A phenylalanine on a loop of the target, with leucines from the binder gathered around it, is the landmark of this site. The target is a CRAL-TRIO domain-containing protein from Pentapetalae, possibly a single domain of it, and the binder is a nanobody of 117 residues. Every structure and binding effect described here is predicted by computation, and none has been measured in a laboratory.

Target sequence: MSTQISEIEQEQLLEKLEIFKIHGRDKSGRKILRIIGKFFPARFLSLDVLKKYLEEKIFPRLGRKPFSILYVHTGVQRSENFPGISALRAIYDAIPVNVRDNLQEVYFLHPGLQSRLFLATCGRFLFSGGLYGKLRYISRVDYLWEHVRRNEIEMPEFVYDHDDDLEYRPMMDYGQESDHAGAAVDSPVSSFSMRCIS

Starting nanobody: EVQLVESGGGLVQTGGSLRLSCTASGSISNFLLIGWYRQVPGTQYELVAGIALGGILVYEDSVKGRFTISRDNAKNTLYLQMNSLKPEDTGMYYCAGNSRTRVGSSWGQGTQVTVSS

In silico complex, binder last:
């Protein structure tokens, strides 16, 4: 992760962005940790600050009961929101075992081709605790409501707009990845595939 | 979508100053990051200065102390005051932002800054 701002400023950014929010319940009554990938400021956030934030502000609020994750992948750009495979591994490994053991489902909203390919191949081997088996890909928000209580989750409007675009342009997520900043970040597929093979 | 239009580029001698302006067609306070990127010949785009959500200012190390980013929310305008300019600062400068409310990024057309020896 690249850090160009102070740790105090990074903490302020994490608070204001509302990347991680515990609210709402799935249909089994489990608390939802909502994670919005597009808001993740990979360019400005150190791993240590993120770990400290999660440990202090998020994990205690999950309690000791089973919970589910709603991961919103809508609009994620690699150059802005992807911290790299090594950093993702380190973040995942830093999650306390008792928190990981309470995770029951991961609702993965609007998966892109790269994220699906990564998780089906190399990601299966890199994340302990059976994470891959807990993933449920949700292609449209309307399908999400089969699993999550609709009126209890706050969703950014661009998530609904994306569903409208998918109806008319179903390949939009796959073809709009070009970006003018930070284009040198590792491709998850190419870089990670070499590690998985070796 | 928000449209961004840059102005203020030009030719200036080493040690001189320029002020870049970026006028937006809508509010720029909704951006996760809005700022100035530059492309020097034969290189990738690099973030020069930006304002992240919550008013957090970000500067590339090579411009700290010489450049100042600011914005005027009433005019939907982003500014870059560029002082003590060096030939290395020569490049095409783009105003760009990643919106909190839209999927894609917004980019201006760019304004040329040329710093002569």

Numbering runs sequentially along each chain and follows no antibody scheme. The landmark is the target's Phe44, which the binder covers with Leu33 from CDR1, Leu47 from the framework and Val58 from CDR2. The binder's Leu53 and Ile56 extend this surface over the target's N-terminal segment, from Ile5 to Leu17. CDR3 makes hydrogen bonds to the target's Lys38 and Gln77 and to the backbone of Leu17. Each design is built on the best one so far, the incumbent, and compared with it.

The first design carries V103E in CDR3, and the modelled interaction gets stronger. The binder's Val103 rests only on the target's Phe158. Glutamate keeps that contact, reaches Thr74, Gly75 and His162, and hydrogen-bonds to His162, while its backbone bonds to Lys38. A longer side chain with a polar tip seems to suit this partly polar spot. That apparently outweighs both the like charge of the target's nearby Asp165 and the loss of packing between the binder's Tyr45 and the target's His180. This design becomes the incumbent.

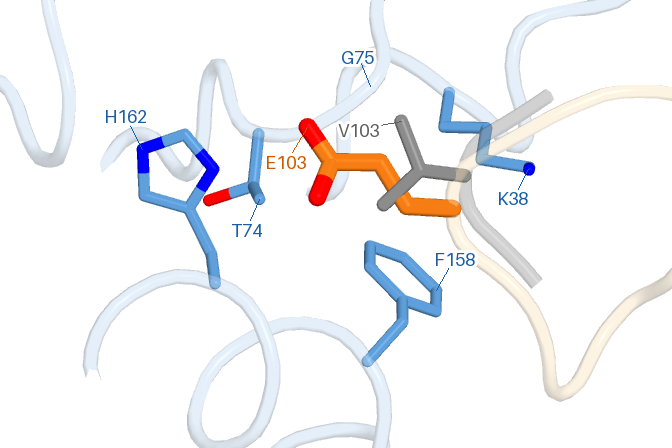
V103E beside the target's Lys38, Thr74, Gly75, Phe158 and His162, with the old side chain in gray, the new one in orange and target residues in blue. Here and below, any dashes link polar atoms that lie close in one sampled model; the discussion ignores those that don't recur across predictions.

R100L, also in CDR3, is predicted to be severely damaging. In the incumbent, Arg100 lies against the target's Phe39 and hydrogen-bonds to the backbone of Lys16 and Leu17. Leucine has no side-chain donors to replace those bonds, which may matter in this background. The calculation finds no reliable placement for the variant, so there are no new contacts to inspect, and arginine stays.

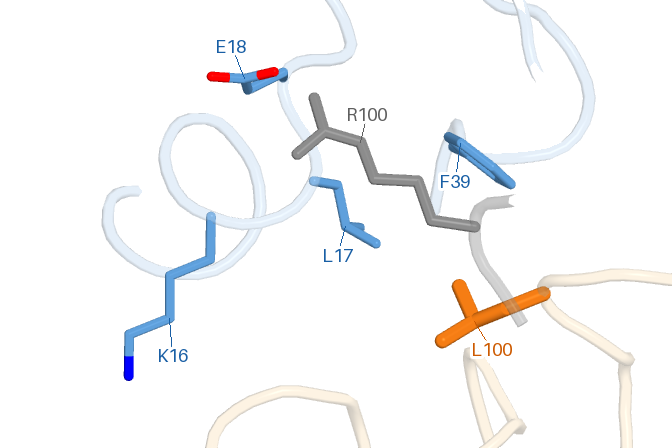
R100L with the target's Lys16, Leu17, Glu18 and Phe39.

With L32D in CDR1, the nanobody is a far poorer predicted binder. Its Leu32 sits against the target's Lys38 and Phe39, whereas the aspartate variant has no dependable binding mode. An acid near a lysine can look attractive, but the likely cost is trading nonpolar contact for a charge that must shed water beside an aromatic ring. Leucine is retained.

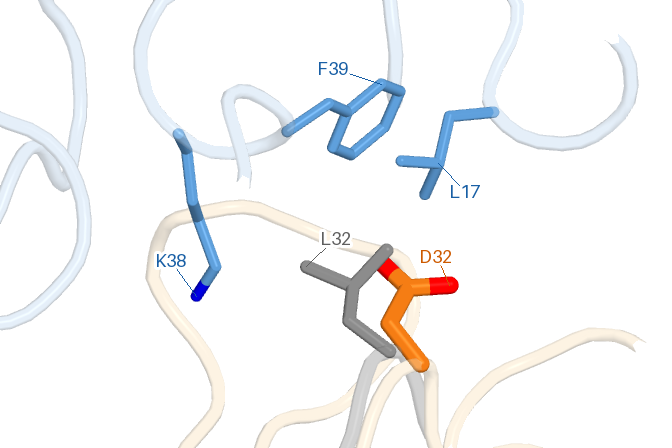
L32D, laid onto the incumbent's pose, with the target's Leu17, Lys38 and Phe39.

The calculation strongly disfavors R102D in CDR3. The binder's Arg102 bonds to the target's Lys38 through its backbone, something aspartate could do in principle, yet the variant cannot be placed with confidence. The old contact therefore does not explain the loss. One possibility is that a short acid next to the binder's Glu103 concentrates too much negative charge in the loop. The change is dropped.

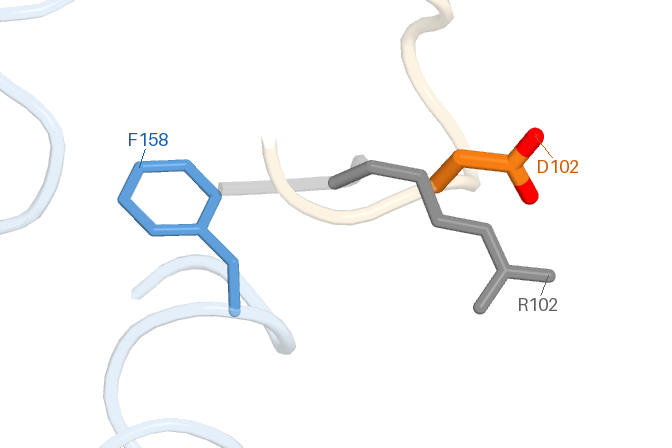
R102D, laid onto the incumbent's pose, near the target's Phe158.

S99G, in the same loop, is predicted to impair binding sharply. The binder's Ser99 only grazes the target's Lys38 in this incumbent, but the glycine variant yields no trustworthy complex. So little contact is at stake that the cause may lie within the binder: glycine allows more backbone conformations and could loosen CDR3. Serine is kept.

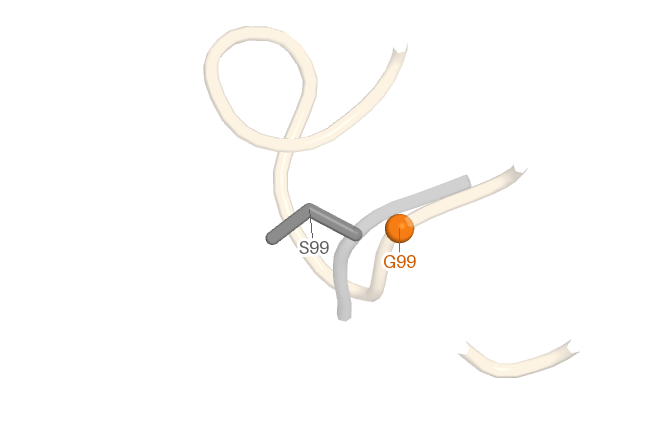
S99G, with no target residue close enough to be drawn.

R102Y is predicted to improve binding. Tyrosine makes the same backbone hydrogen bond to the target's Lys38 as arginine and adds no steady contact, so the reason is not evident from the interface. Since tyrosine fares better than arginine and aspartate much worse, this position may prefer a large, uncharged side chain. The design takes over as the incumbent, carrying Glu103 and Tyr102.

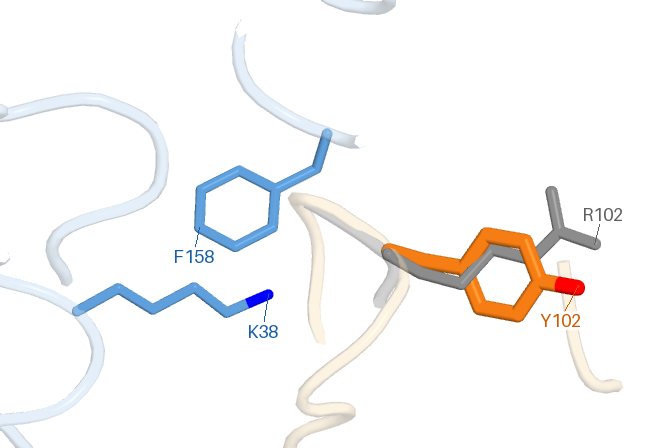
R102Y with the target's Lys38 and Phe158.

The next design combines I56F in CDR2 with S99T in CDR3, and the modelled interaction gets much weaker. Beforehand, the binder's Ile56 fits against the target's Ile5, Glu9 and Leu13, and the backbone of Ser99 bonds to Lys38. Afterwards, the position of the nanobody is too uncertain to read. A phenyl ring could crowd the target's helix, or the branch of threonine could disturb the loop, but neither change is tested alone. Both are discarded.

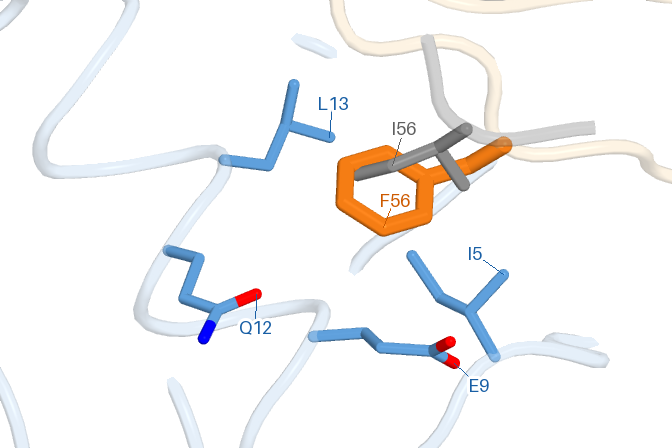
I56F, one of the design's two changes, with the target's Ile5, Glu9, Gln12 and Leu13.

A52L and Y59H, both in CDR2, together make a better predicted binder. The binder's Ala52 has no consistent contact with the target, while leucine reaches Ile5, Leu13 and Phe44, bridging the N-terminal segment and the landmark loop. Position 59 makes no lasting contact as either tyrosine or histidine. Filling a hydrophobic gap is the natural explanation, although this design alone cannot divide the credit. Both changes pass into the new incumbent.

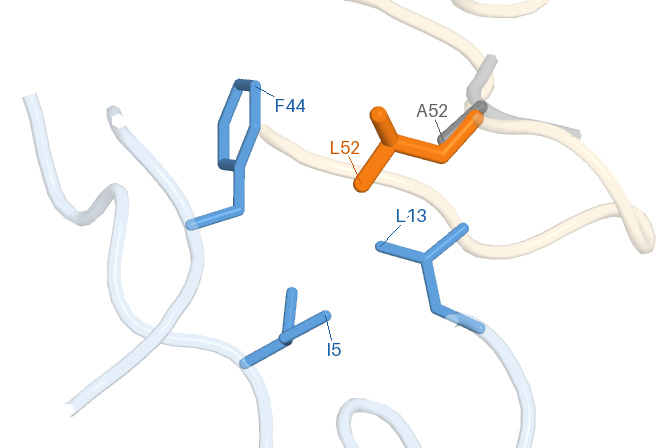
A52L, one of the design's two changes, with the target's Ile5, Leu13 and Phe44.

The pairing of L52Y in CDR2 with T101E in CDR3 is disfavored by the calculation. Tyrosine at 52 keeps the target's Leu13 and Phe44 and gains Pro41, but gives up Ile5, and the binder's Leu33 loses its contact with Phe44. At 101, threonine skims the target's Glu157 and Phe158, and glutamate skims only Phe158. The ring may be too bulky for the hydrophobic cluster, or the new acid unwelcome near Glu157, and the two effects cannot be separated. The incumbent stands.

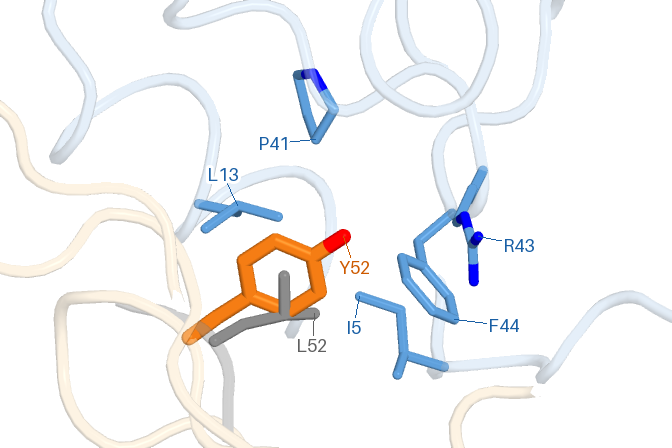
L52Y, one of the design's two changes, with the target's Ile5, Leu13, Pro41, Arg43 and Phe44.

H59Y restores the original tyrosine and is predicted to be tolerated, with essentially no effect. Neither side chain engages the target steadily. Because this design keeps the binder's Leu52 and fares about as well as the incumbent, it points to A52L as the source of the earlier gain. His59 remains, as there is no advantage in replacing it.

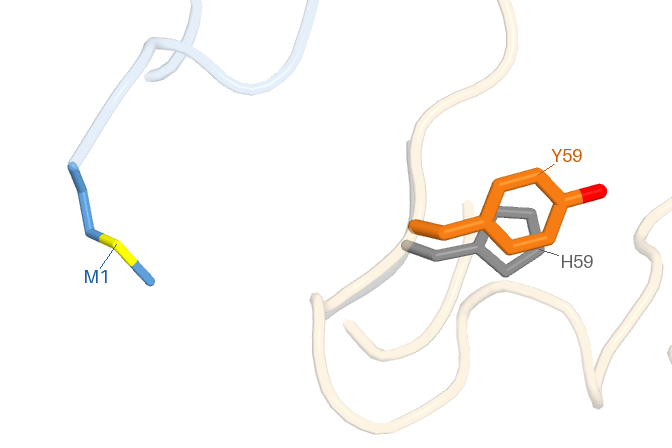
H59Y near the target's Met1.

Under L52I, the modelled interaction gets weaker. Isoleucine touches the same target residues as leucine, namely Ile5, Leu13 and Phe44, so the identity of the partners does not account for the result. The two side chains are isomers, but isoleucine branches nearer the backbone and presumably fills the space less well. Leucine stays.

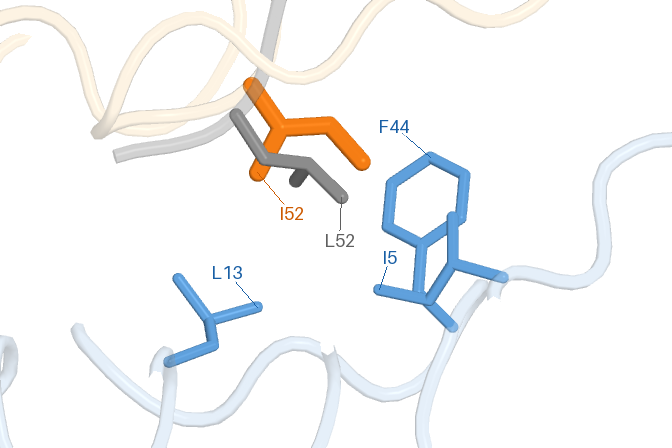
L52I with the target's Ile5, Leu13 and Phe44.

L52V also gives a poorer predicted binder. The shorter valine keeps the target's Leu13 and Phe44 but no longer reaches Ile5. The nanobody shifts, bringing its Val58 against the target's Gln4 and the backbone of His59 into a hydrogen bond with that residue, and these additions do not make up the difference. Taken with alanine and isoleucine, the result suggests that position 52 needs both the reach and the shape of leucine, which is kept.

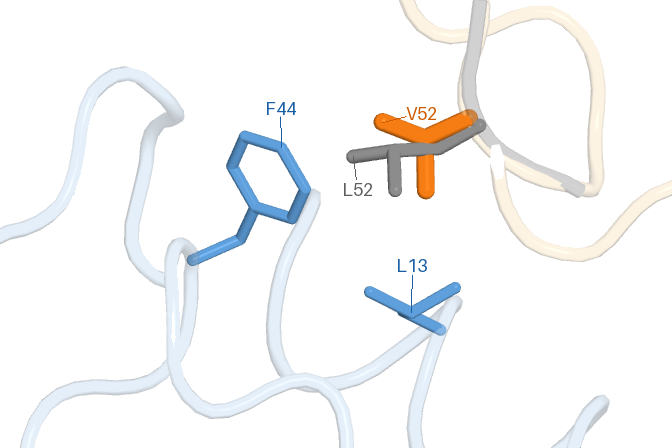
L52V with the target's Leu13 and Phe44, the old binder laid onto the new pose.

R100L, made now on an incumbent that includes Tyr102, Leu52 and His59, leaves predicted binding about the same. Leucine gives up arginine's hydrogen bond to the backbone of the target's Leu17 and instead packs against Leu17 and Phe39. The binder's Leu32 moves from Lys38 toward Leu17 and Pro41, and Asn98 gains a hydrogen bond to Lys38 as Tyr102 loses its own. The same change was severely damaging earlier, so arginine's bonds are evidently not required in every background. Perhaps the improved interface now holds the nanobody in place while local contacts rearrange. With nothing gained, the incumbent keeps Arg100.

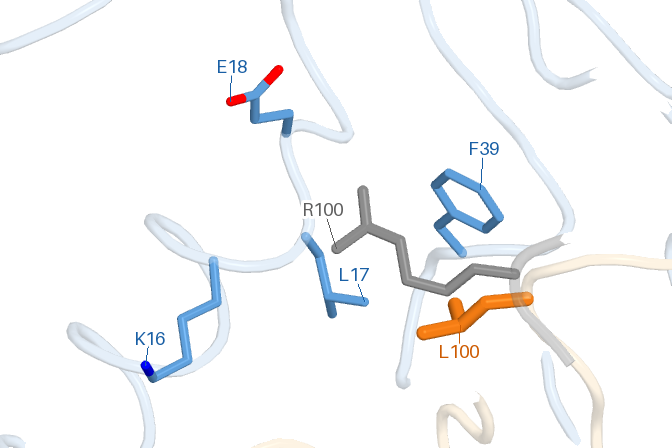
R100L in this later background, with the target's Lys16, Leu17, Glu18 and Phe39.

Together, L33V in CDR1 and G54H in CDR2 are predicted to be very damaging. Valine still meets the target's Phe44, and histidine packs against Lys16, which glycine hardly reaches. Elsewhere, the binder's Leu32 trades Lys38 for Leu17, Asn98 gains a bond to Lys38, and Ser105 loses its bond to Gln77. These exchanges do not clearly explain so large a loss. Valine may cover Phe44 less fully, or CDR2 may need the backbone freedom of glycine, but neither change can be blamed individually. Neither is carried forward.

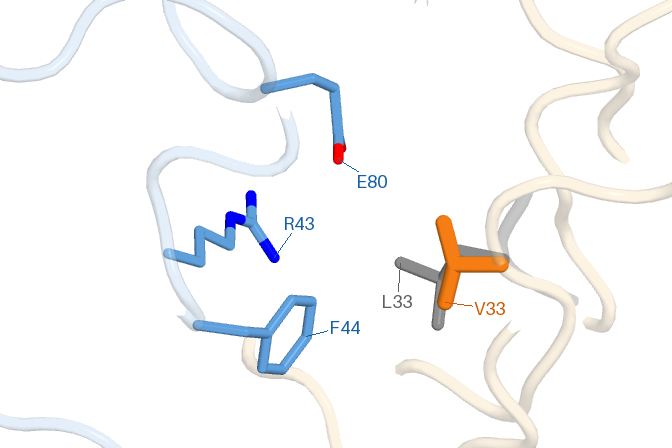
L33V, one of the design's two changes, with the target's Arg43, Phe44 and Glu80.

L53Y in CDR2 makes no appreciable difference to the modelled interaction. Tyrosine lies against the target's Lys16 and Leu17 just as leucine does. This spot appears to have room for a ring without rewarding it, and Leu53 is left in place.

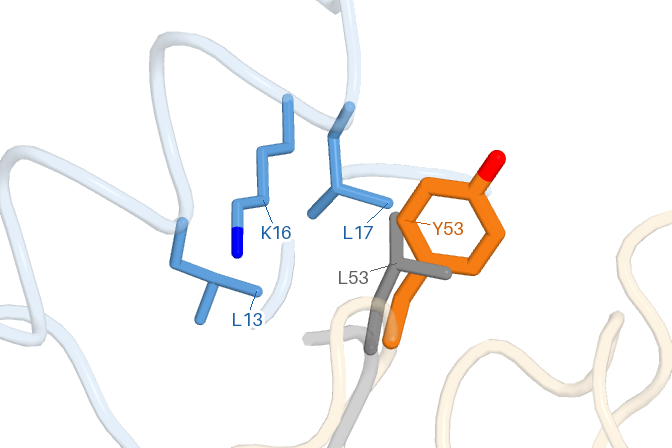
L53Y with the target's Leu13, Lys16 and Leu17.

The best design overall carries A52L, Y59H, R102Y and V103E. It is a far better predicted binder than the starting nanobody, and its interface is modelled with confidence. In that model, the binder's framework Tyr37 also hydrogen-bonds to the target's Arg43 and Glu80.

Final nanobody: EVQLVESGGGLVQTGGSLRLSCTASGSISNFLLIGWYRQVPGTQYELVAGILLGGILVHEDSVKGRFTISRDNAKNTLYLQMNSLKPEDTGMYYCAGNSRTYEGSSWGQGTQVTVSS

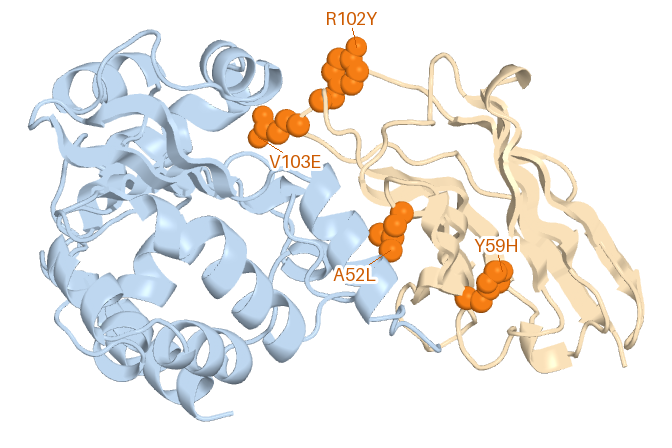
The whole final complex, with the target in pale blue, the binder in pale orange and the side chains that differ from the start as orange spheres.

Against this target, the predictions favor a closely fitted hydrophobic surface over Ile5, Leu13 and Phe44. Leucine at binder position 52 does this best among the residues tried, alongside Leu33, Leu47, Ile56 and Val58, with Leu32 covering the target's Lys38 and Phe39. In CDR3 they favor backbone hydrogen bonds to Lys38, serine at 99, tyrosine at 102 and a glutamate at 103 that reaches the target's His162. Binder positions 53 and 59 accept tyrosine without benefit, and 100 accepts leucine only in the improved background, making arginine the safer choice. The predictions argue against aspartate at 32 or 102, glycine at 99, and alanine, isoleucine or valine at 52. They also disfavor I56F with S99T, L52Y with T101E, and L33V with G54H, though only as pairs.